Mutating a minibinder against a DinB family protein

The target was a DinB family protein from Bacillales.

Target sequence: MNTNQAFREEVLEAVSDLSYEELNQKISDDKWTIMQVLEHLYLMEEMIVARVWHQLQNGEDKPAEKKPFHLTTDRSRKVPAPPQVTPSEEKRTLEEMKMKLAASRTKLEDVTKRVETEELQKKSFPHPIFGDMDLAQWIEFIGYHEKRHLLQIEELKAEMN

Starting binder sequence: MEDMTLEEFRERLDELKEAQEEFVKSDKKFSDLSDDEQFYLVSGLSDLRPLTDEEREKFKINR

Structure prediction before any mutation:
């Protein structure tokens, strides 16, 4: 959870001084707004946490070796988000989006409060890029996914100027 | 233990993108895919453009 908290703090800091207009600005038709990037973080955290609970309740024991998911911060390749994790077109205030992000983070924290790391490491499910990752790795991956999108936010900010 | 290289990471992202494109072109419905196939297509490292109308329709769960 320490790296997850650190990366989330970096994301929130990166957007903290942006106006409503800047957060919701559509720079081009082929790019998300910064607000949409933030909503995508929320949707991904919700989906991963839901799958983690499902595997805790229903999955067979299947430990997995550590995967190099820190590579996710490389943005030289881009893959579109399917609808399940595609942000809406709704414009939002930063406060509204921070409330959603806090809610999904509370659900993530509930996992680590209720389940010991050793139990999380007994089960796994496959990441499409890295293969089988145990549930503790999936939780840590959420932070690196957010770091990847922090870099995207910084690119969008640079394009606004 | 074999660590994935950055080039291998990039190749697997290209493969995921190709798999998504193939699914969009296919006659298959998203709801007809296995749970593992559904998760494979949706849980990757998403890089962030608006979906086309065709993509949005194809990834819907249909009755």
């Amino acid at each position: 959870m320490n790296t997850n908290q650190a990366f989330r703090e970096e994301v929130l800091e990166a957007v903290s001084d942006l106006s409503y207009e800047e957060l919701n600005q559509k720079i081009s038709d082929d790019k998300w707004t910064i607000m949409q990037v933030l909503e995508h973080l929320y949707l991904m955290e919700e989906m991963i946490v839901a799958r983690v609970w499902h595997q805790l309740q229903n999955g067979e024991d299947k430990p997995a070796e550590k995967k190099p998911f820190h590579l996710t911060t490389d943005r030289s390749r881009k893959v579109p988000a399917p609808p399940q994790v595609t942000p809406s077109e709704e414009k939002r205030t930063l406060e509204e989006m921070k409330m959603k992000l806090a809610a999904s983070r509370t659900k993530l924290e509930d996992v680590t409060k209720r389940v010991e790391t050793e139990e999380l490491q007994k089960k796994s499910f496959p990441h499409p890029i890295f293969g089988d990752m145990d549930l503790a790795q999936w939780i840590e991956f959420i932070g690196y996914h957010e770091k990847r999108h922090l870099l995207q936010i910084e690119e969008l900010k640079a394009e606004m100027n | 233990m074999e660590d994935m290289t950055l080039e291998e990471f990039r190749e697997r992202l290209d493969e995921l993108k190709e798999a998504q494109e193939e699914f969009v072109k296919s006659d298959k419905k998203f709801s007809d895919l296995s749970d593992d196939e559904q998760f494979y297509l949706v849980s990757g490292l998403s890089d962030l453009r608006p979906l086309t109308d065709e993509e949005r329709e194809k990834f819907k769960i249909n009755r």

All structures and effects on binding described here were computed, not measured.

1. F59M replaced a helix 3 phenylalanine that rested against the target's Pro82 and Pro83. Predicted affinity was compromised, and the starting design was kept. The variant could not be placed reliably on the target, so its contacts were unknown. Aromatic rings stack well on prolines, and flexible methionine probably made a poor substitute.

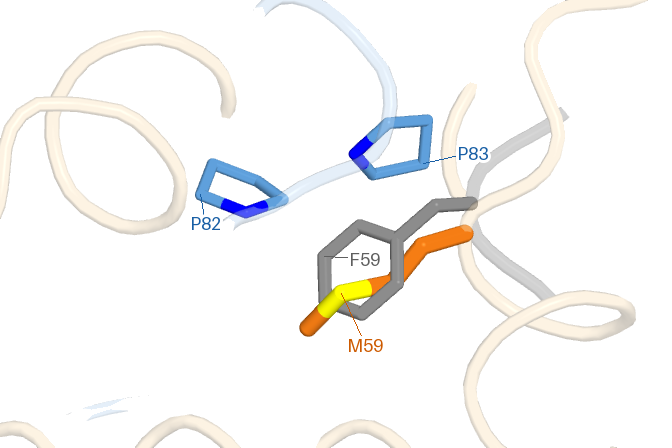
F59M beside target Pro82 and Pro83, with the old side chain in gray, the new one in orange and target residues in blue. In every panel, a dashed line is a polar contact in that particular model; the text goes by what most predictions agree on, which may be fewer bonds.

2. F59V put a small, branched side chain in place of the same proline-facing ring. In summary, it was a predicted setback. Again no dependable model of the complex emerged. Together, the two mutations suggested that being hydrophobic was not enough at position 59.

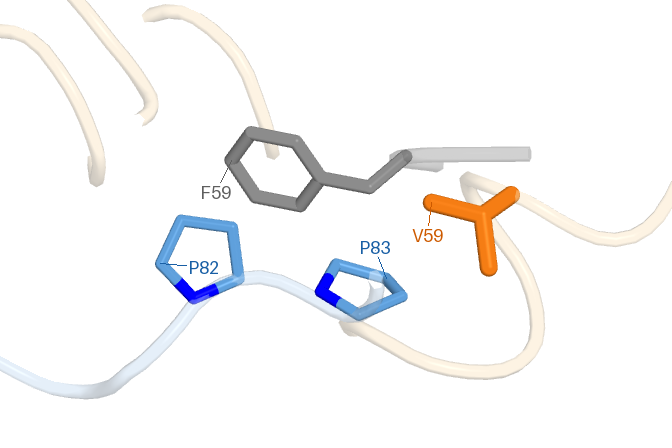
F59V laid onto the earlier design's pose, with target Pro82 and Pro83.

3. R12I/G44A/L51H/F59L changed that ring along with Arg12, which hydrogen-bonded to the backbone of target Ile129; Gly44, which grazed target Met44 and Pro128; and Leu51, which lay against target Ala81, Pro83 and Thr86. Assuming the binder acquired all four, the complex was expected to be less stable. Its geometry was uncertain. Losing Phe59 plausibly contributed, although leucine was not tested there alone.

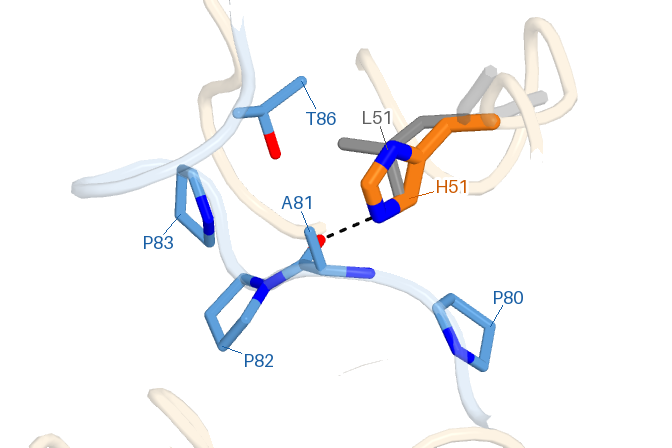
L51H with target Pro80, Ala81, Pro82, Pro83 and Thr86.

4. L13F/Q20M/F39A/L45K spanned two helices and a loop. Leu13 touched target Arg77, Val79 and Ile129, and Gln20 hydrogen-bonded to the backbone of target Pro80. Phe39 met target Arg51, Phe125 and Trp138, while Leu45 sat among target Thr72, His127, Phe141 and Arg148. Modelled affinity for the target worsened, and the new contacts could not be established. Removing a ring at 39 and placing a positive charge near target Arg148 were both possible causes.

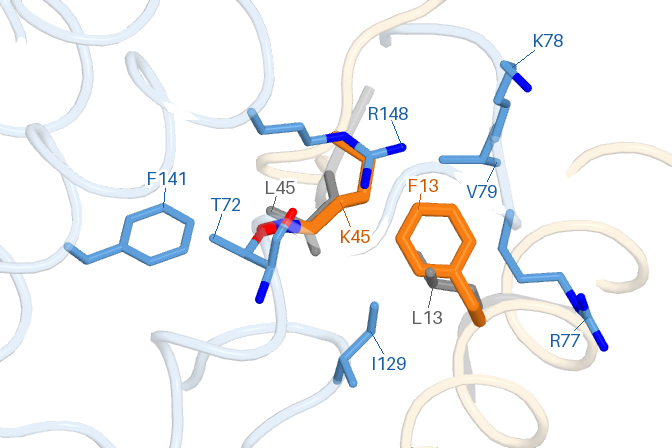
L45K and L13F among target Thr72, Arg77, Val79, Ile129, Phe141 and Arg148.

5. D47M altered a loop aspartate that formed salt bridges with target Arg75 and Arg148, touched target Lys78 and Val79, and paired backbone to backbone with that valine. With D47M installed, the design was predicted to be an inferior binder. No trustworthy pose was found, but a neutral side chain could not supply the salt bridges, which likely explained the loss.

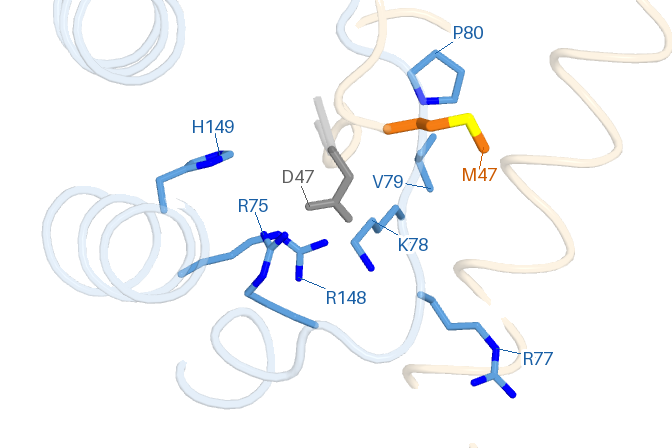
D47M with target Arg75, Lys78, Val79 and Arg148.

6. R10M/D14E/F39Y/D47L revisited Phe39 and Asp47 and changed two charged residues of helix 1. Arg10 formed a salt bridge with target Asp74, hydrogen-bonded to target Ser76 and lay against target Arg77, which in turn paired with the binder's Asp14. Predicted affinity was severely compromised, with no clear binding arrangement. Stripping charge pairs from two places at once may have accounted for the size of the drop.

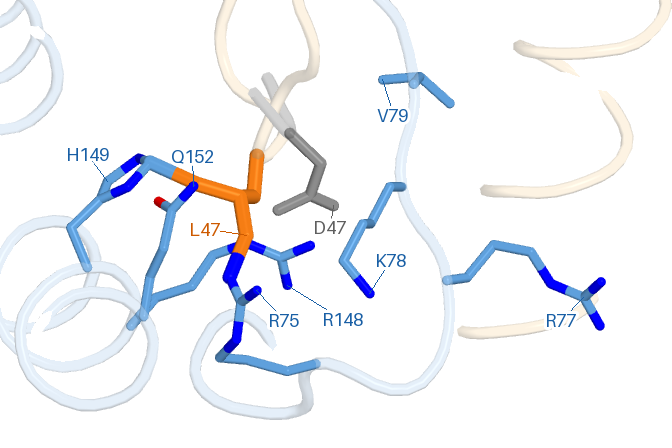
D47L with target Arg75, Val79, Arg148, His149 and Gln152.

7. L6H/F9V/Q20S/R49Y replaced Leu6, next to target Asp74, and Phe9, nestled among target Leu71, Thr72, Ile129 and Phe130. Gln20 and Arg49 both contacted target Pro80, and the Arg49 backbone hydrogen-bonded to target Trp32. The prediction amounted to a major setback. The binder's position was unresolved, though valine seemed too small to cover the largely hydrophobic patch under Phe9.

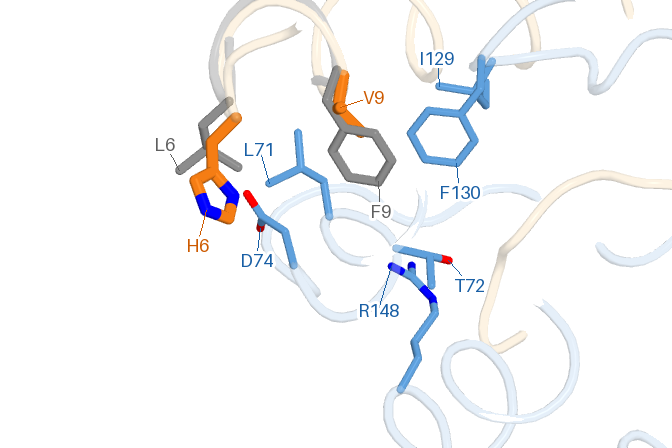
F9V and L6H near target Leu71, Thr72, Asp74, Ile129 and Phe130.

8. T5R/L41K/D47V/L51I changed Thr5 and Leu41, which only brushed target Leu71 and Pro82 respectively, along with the salt-bridging Asp47 and the proline-facing Leu51. Given these mutations, the complex was computed to be less stable. There was no reliable structure to inspect, but the result fitted the cost of losing Asp47 in round 5.

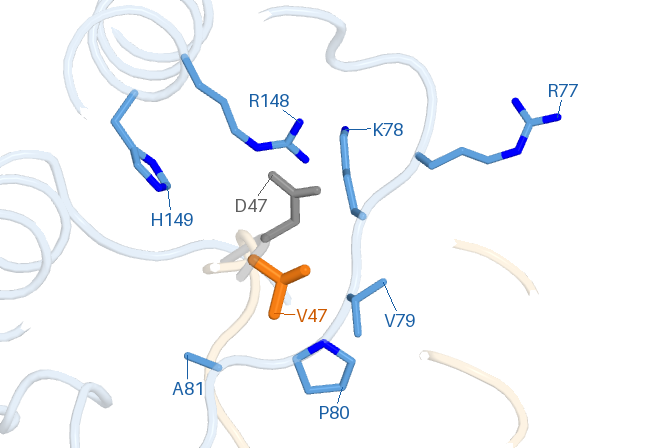
D47V beside target Lys78, Val79, Pro80, Ala81 and Arg148.

9. D47W exchanged the aspartate held by target Arg75 and Arg148 for the largest aromatic side chain. Predicted affinity worsened, and the tryptophan's contacts remained undetermined. As with methionine, extra hydrophobic surface apparently could not make up for a negative charge between two arginines.

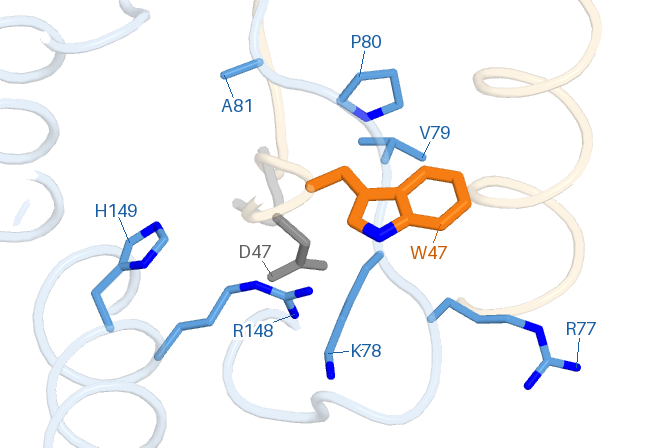
D47W with target Arg77, Lys78, Val79, Arg148 and His149.

10. M4K/F9I/F39T/R49M replaced Met4, which shared target Leu71, Ile129 and Phe130 with Phe9. It also changed Phe9 itself, Phe39 beside target Phe125 and Trp138, and Arg49 beside target Pro80. With these installed, the design was expected to be a far inferior binder. No convincing pose emerged. Two hydrophobic patches had probably been weakened together, though the individual effects could not be separated.

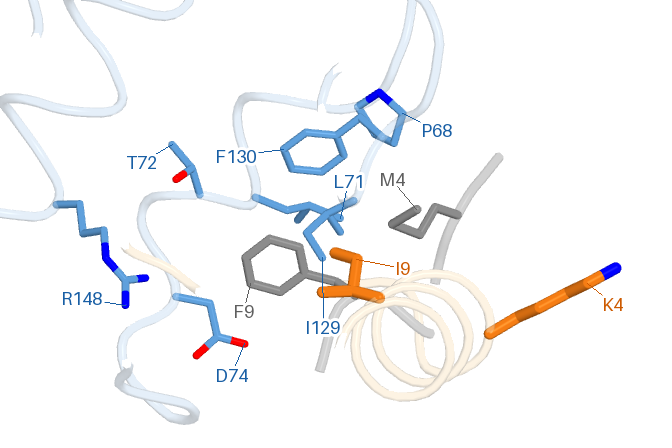
F9I and M4K near target Pro68, Leu71, Thr72, Ile129 and Phe130.

11. R10I/L41K/P50S/L51M changed Arg10, the partner of target Asp74 and Ser76, two leucines near the target's prolines, and Pro50, which lay along the target loop from Asp29 to Trp32. Computed affinity was compromised. The arrangement of the complex was unclear, leaving the loss of Arg10's polar bonds as one reasonable guess.

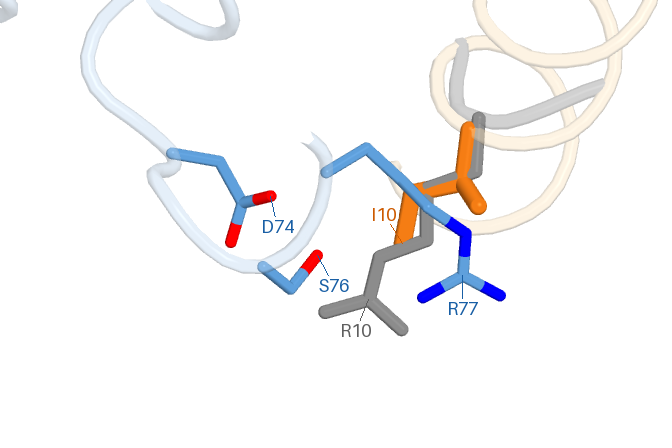
R10I with target Asp74, Ser76 and Arg77.

12. L6H/L45Y/D47L/L51I altered Leu45 and Asp47, which both contacted target Arg148, plus Leu6 by target Asp74 and Leu51 by target Pro83. Overall, this was a predicted setback, and the starting design remained the best design so far. New contacts could not be assigned, but every variant lacking Asp47 had fared worse, pointing again to its charge.

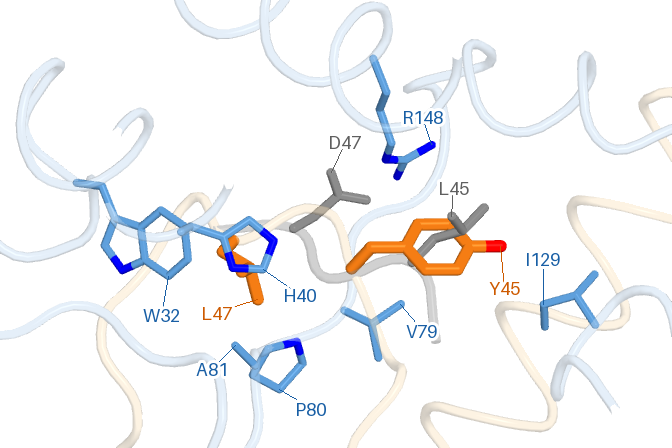
D47L and L45Y among target Trp32, His40, Val79, Ile129 and Arg148.

13. L16Y enlarged a helix 1 residue that touched target Val79 and Ile129. Once the binder acquired L16Y, the complex was predicted to be far more stable, and this became the best design so far. Tyr16 kept both contacts and also reached target Pro128. Elsewhere, Lys17 met target Val79, Phe39 met target Met47, and the Asp47 backbone hydrogen-bonded to target Gln152, while some packing was lost, including that of Met4 on target Ile129. The ring probably filled the space between two target loops better than leucine had.

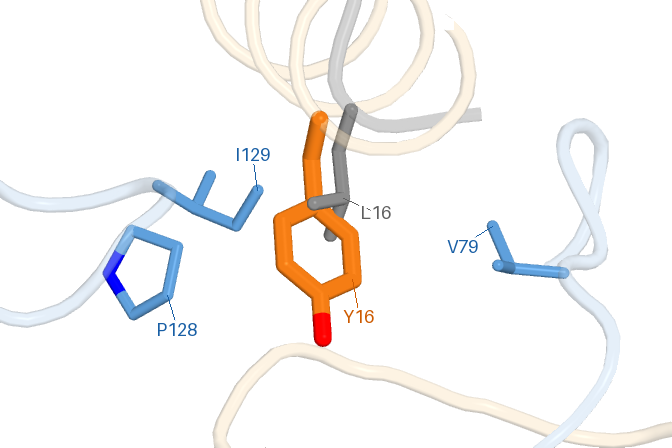
L16Y with target Val79, Pro128 and Ile129.

14. F39G/V42L/R49I/L51R was made on the Tyr16 design. There, Phe39 touched target Met47, Arg51, Phe125 and Trp138, Val42 touched target Pro82 and Gln84, Arg49 lay along target Asp29 to Lys31, and Leu51 covered target Ala81 to Pro83. Modelled affinity worsened sharply, and the mutations were dropped. The binder shifted: Gly39 made no lasting contact, Ile49 only skimmed the surface, and Asp36 lost its salt bridge to target Arg51. Leu42 kept the same neighbours, while the binder's new Arg51 met target Pro80 and the Ala81 backbone. Losing the Phe39 ring was a likely contributor.

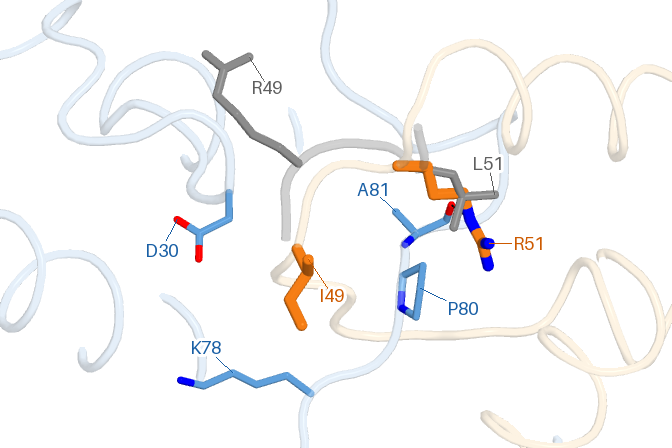
R49I and L51R, with the old binder laid onto the new pose, near target Asp30, Lys78, Pro80 and Ala81.

15. R10A truncated the arginine that bonded to target Asp74 and Ser76 while lying close to the like charge of target Arg77. With R10A installed, the design was predicted to be a much poorer binder, so Arg10 stayed. Ala10 still touched Arg77 but made neither polar bond, and Met4, Leu6 and Lys17 each lost some packing. The long side chain may have helped seat helix 1 as a whole.

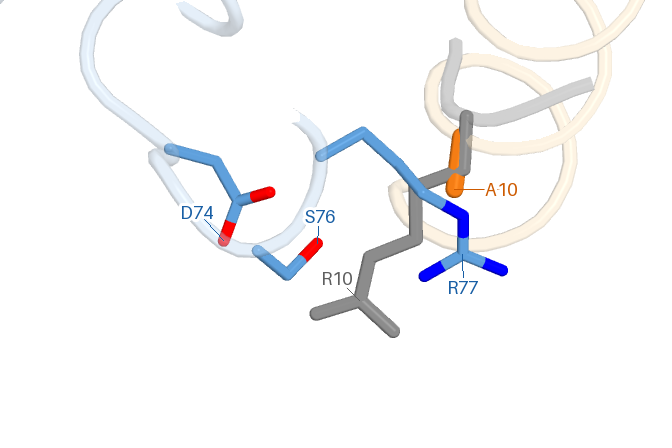
R10A beside target Asp74, Ser76 and Arg77.

16. E2S/L45I/L48D/R49K changed Glu2, which had no consistent partner, and three residues in the loop after helix 2. Leu45 touched target Phe141 and Arg148. Leu48 lay along target Lys78 to Pro80, its backbone bonded to target Trp32 and Val79. Arg49 bonded to the backbone of target Asp29, near the positive target Lys26. Predicted affinity improved, and all four joined L16Y in the best design so far. Ile45 added target Thr72, His127 and Ile129 to its neighbours. Asp48 rested on target Lys31 and Trp32 and hydrogen-bonded to the Trp32 backbone and to target Gln152. Lys49 lay on target Lys78 and Pro80, Ser2 made only glancing contact, and Asp47 gained bonds to the backbone of target Val79 and Ala81. A better-seated loop was the likely reason, although no single mutation could be credited.

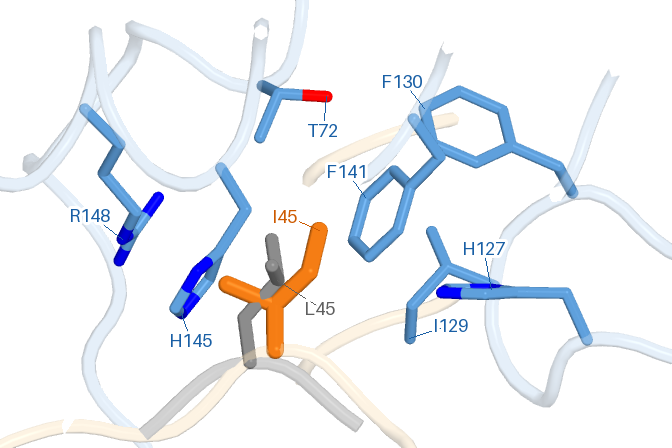
L45I among target Thr72, His127, Ile129, Phe141 and Arg148.

17. R10K put a different positive side chain in place of the arginine bonded to target Asp74 and Ser76. In sum, the change was predicted to be neutral, and it was not carried forward. Lys10 lost both bonds but still lay against target Arg77, and no contacts were lost elsewhere. Set beside R10A, this suggested that length or positive charge mattered more than those particular bonds.

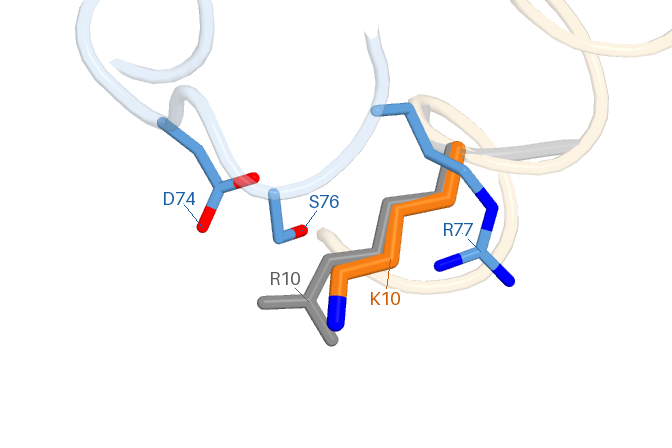
R10K near target Asp74, Ser76 and Arg77.

18. S2Q/D36E/F39R/I45F replaced Ser2, which grazed target Glu65 and Lys66; Asp36 and Phe39, which both engaged target Arg51; and Ile45, in the pocket around target Phe141. With these mutations acquired, the complex was expected to be far less stable, and none was kept. Gln2 stayed peripheral, Glu36 lost the salt bridge, and Arg39 traded the ring's packing for a like charge beside target Arg51. Phe45 touched only target His127, and the Ser46 backbone lost its bond to target His149. Repulsion at 39 and excess bulk at 45 were both plausible causes.

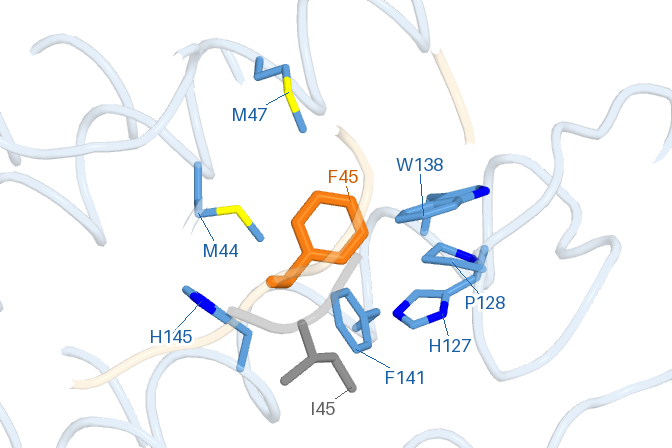
I45F among target Met44, Met47, His127, Trp138 and Phe141.

The best design overall came from round 16 and carried E2S/L16Y/L45I/L48D/R49K. It was predicted to bind far better than the starting design, with a confidently modelled interface.

Final binder sequence: MSDMTLEEFRERLDEYKEAQEEFVKSDKKFSDLSDDEQFYLVSGISDDKPLTDEEREKFKINR

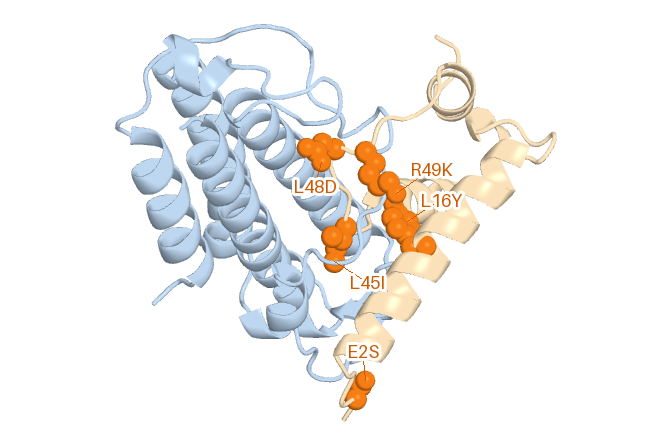
The whole final complex, with the target in pale blue, the binder in pale orange and side chains that differ from the start as orange spheres.

Along helix 1, the predictions favored hydrophobic and aromatic side chains over the target's Leu71, Val79, Pro128, Ile129 and Phe130. The binder's Met4, Phe9, Leu13 and Tyr16 supplied them, and Tyr16 was the only gain traced to a single mutation. Position 10 suited a long, positive side chain, either arginine or lysine. Phenylalanine was favored at 59, against target Pro82 and Pro83, and apparently at 39, against target Met47, Arg51, Phe125 and Trp138, although 39 was only ever changed alongside other positions.

In the loop after helix 2, the predictions favored aspartate at 47, between target Arg75 and Arg148. On the evidence of grouped mutations, they also favored a branched aliphatic residue at 45, with Asp48 and Lys49 nearby. They argued against hydrophobic replacements at 47, alanine at 10 and loss of the ring at 59, and more tentatively against shrinking Phe9 or Phe39, placing a positive charge at 39 or 45, or putting an aromatic ring at 45.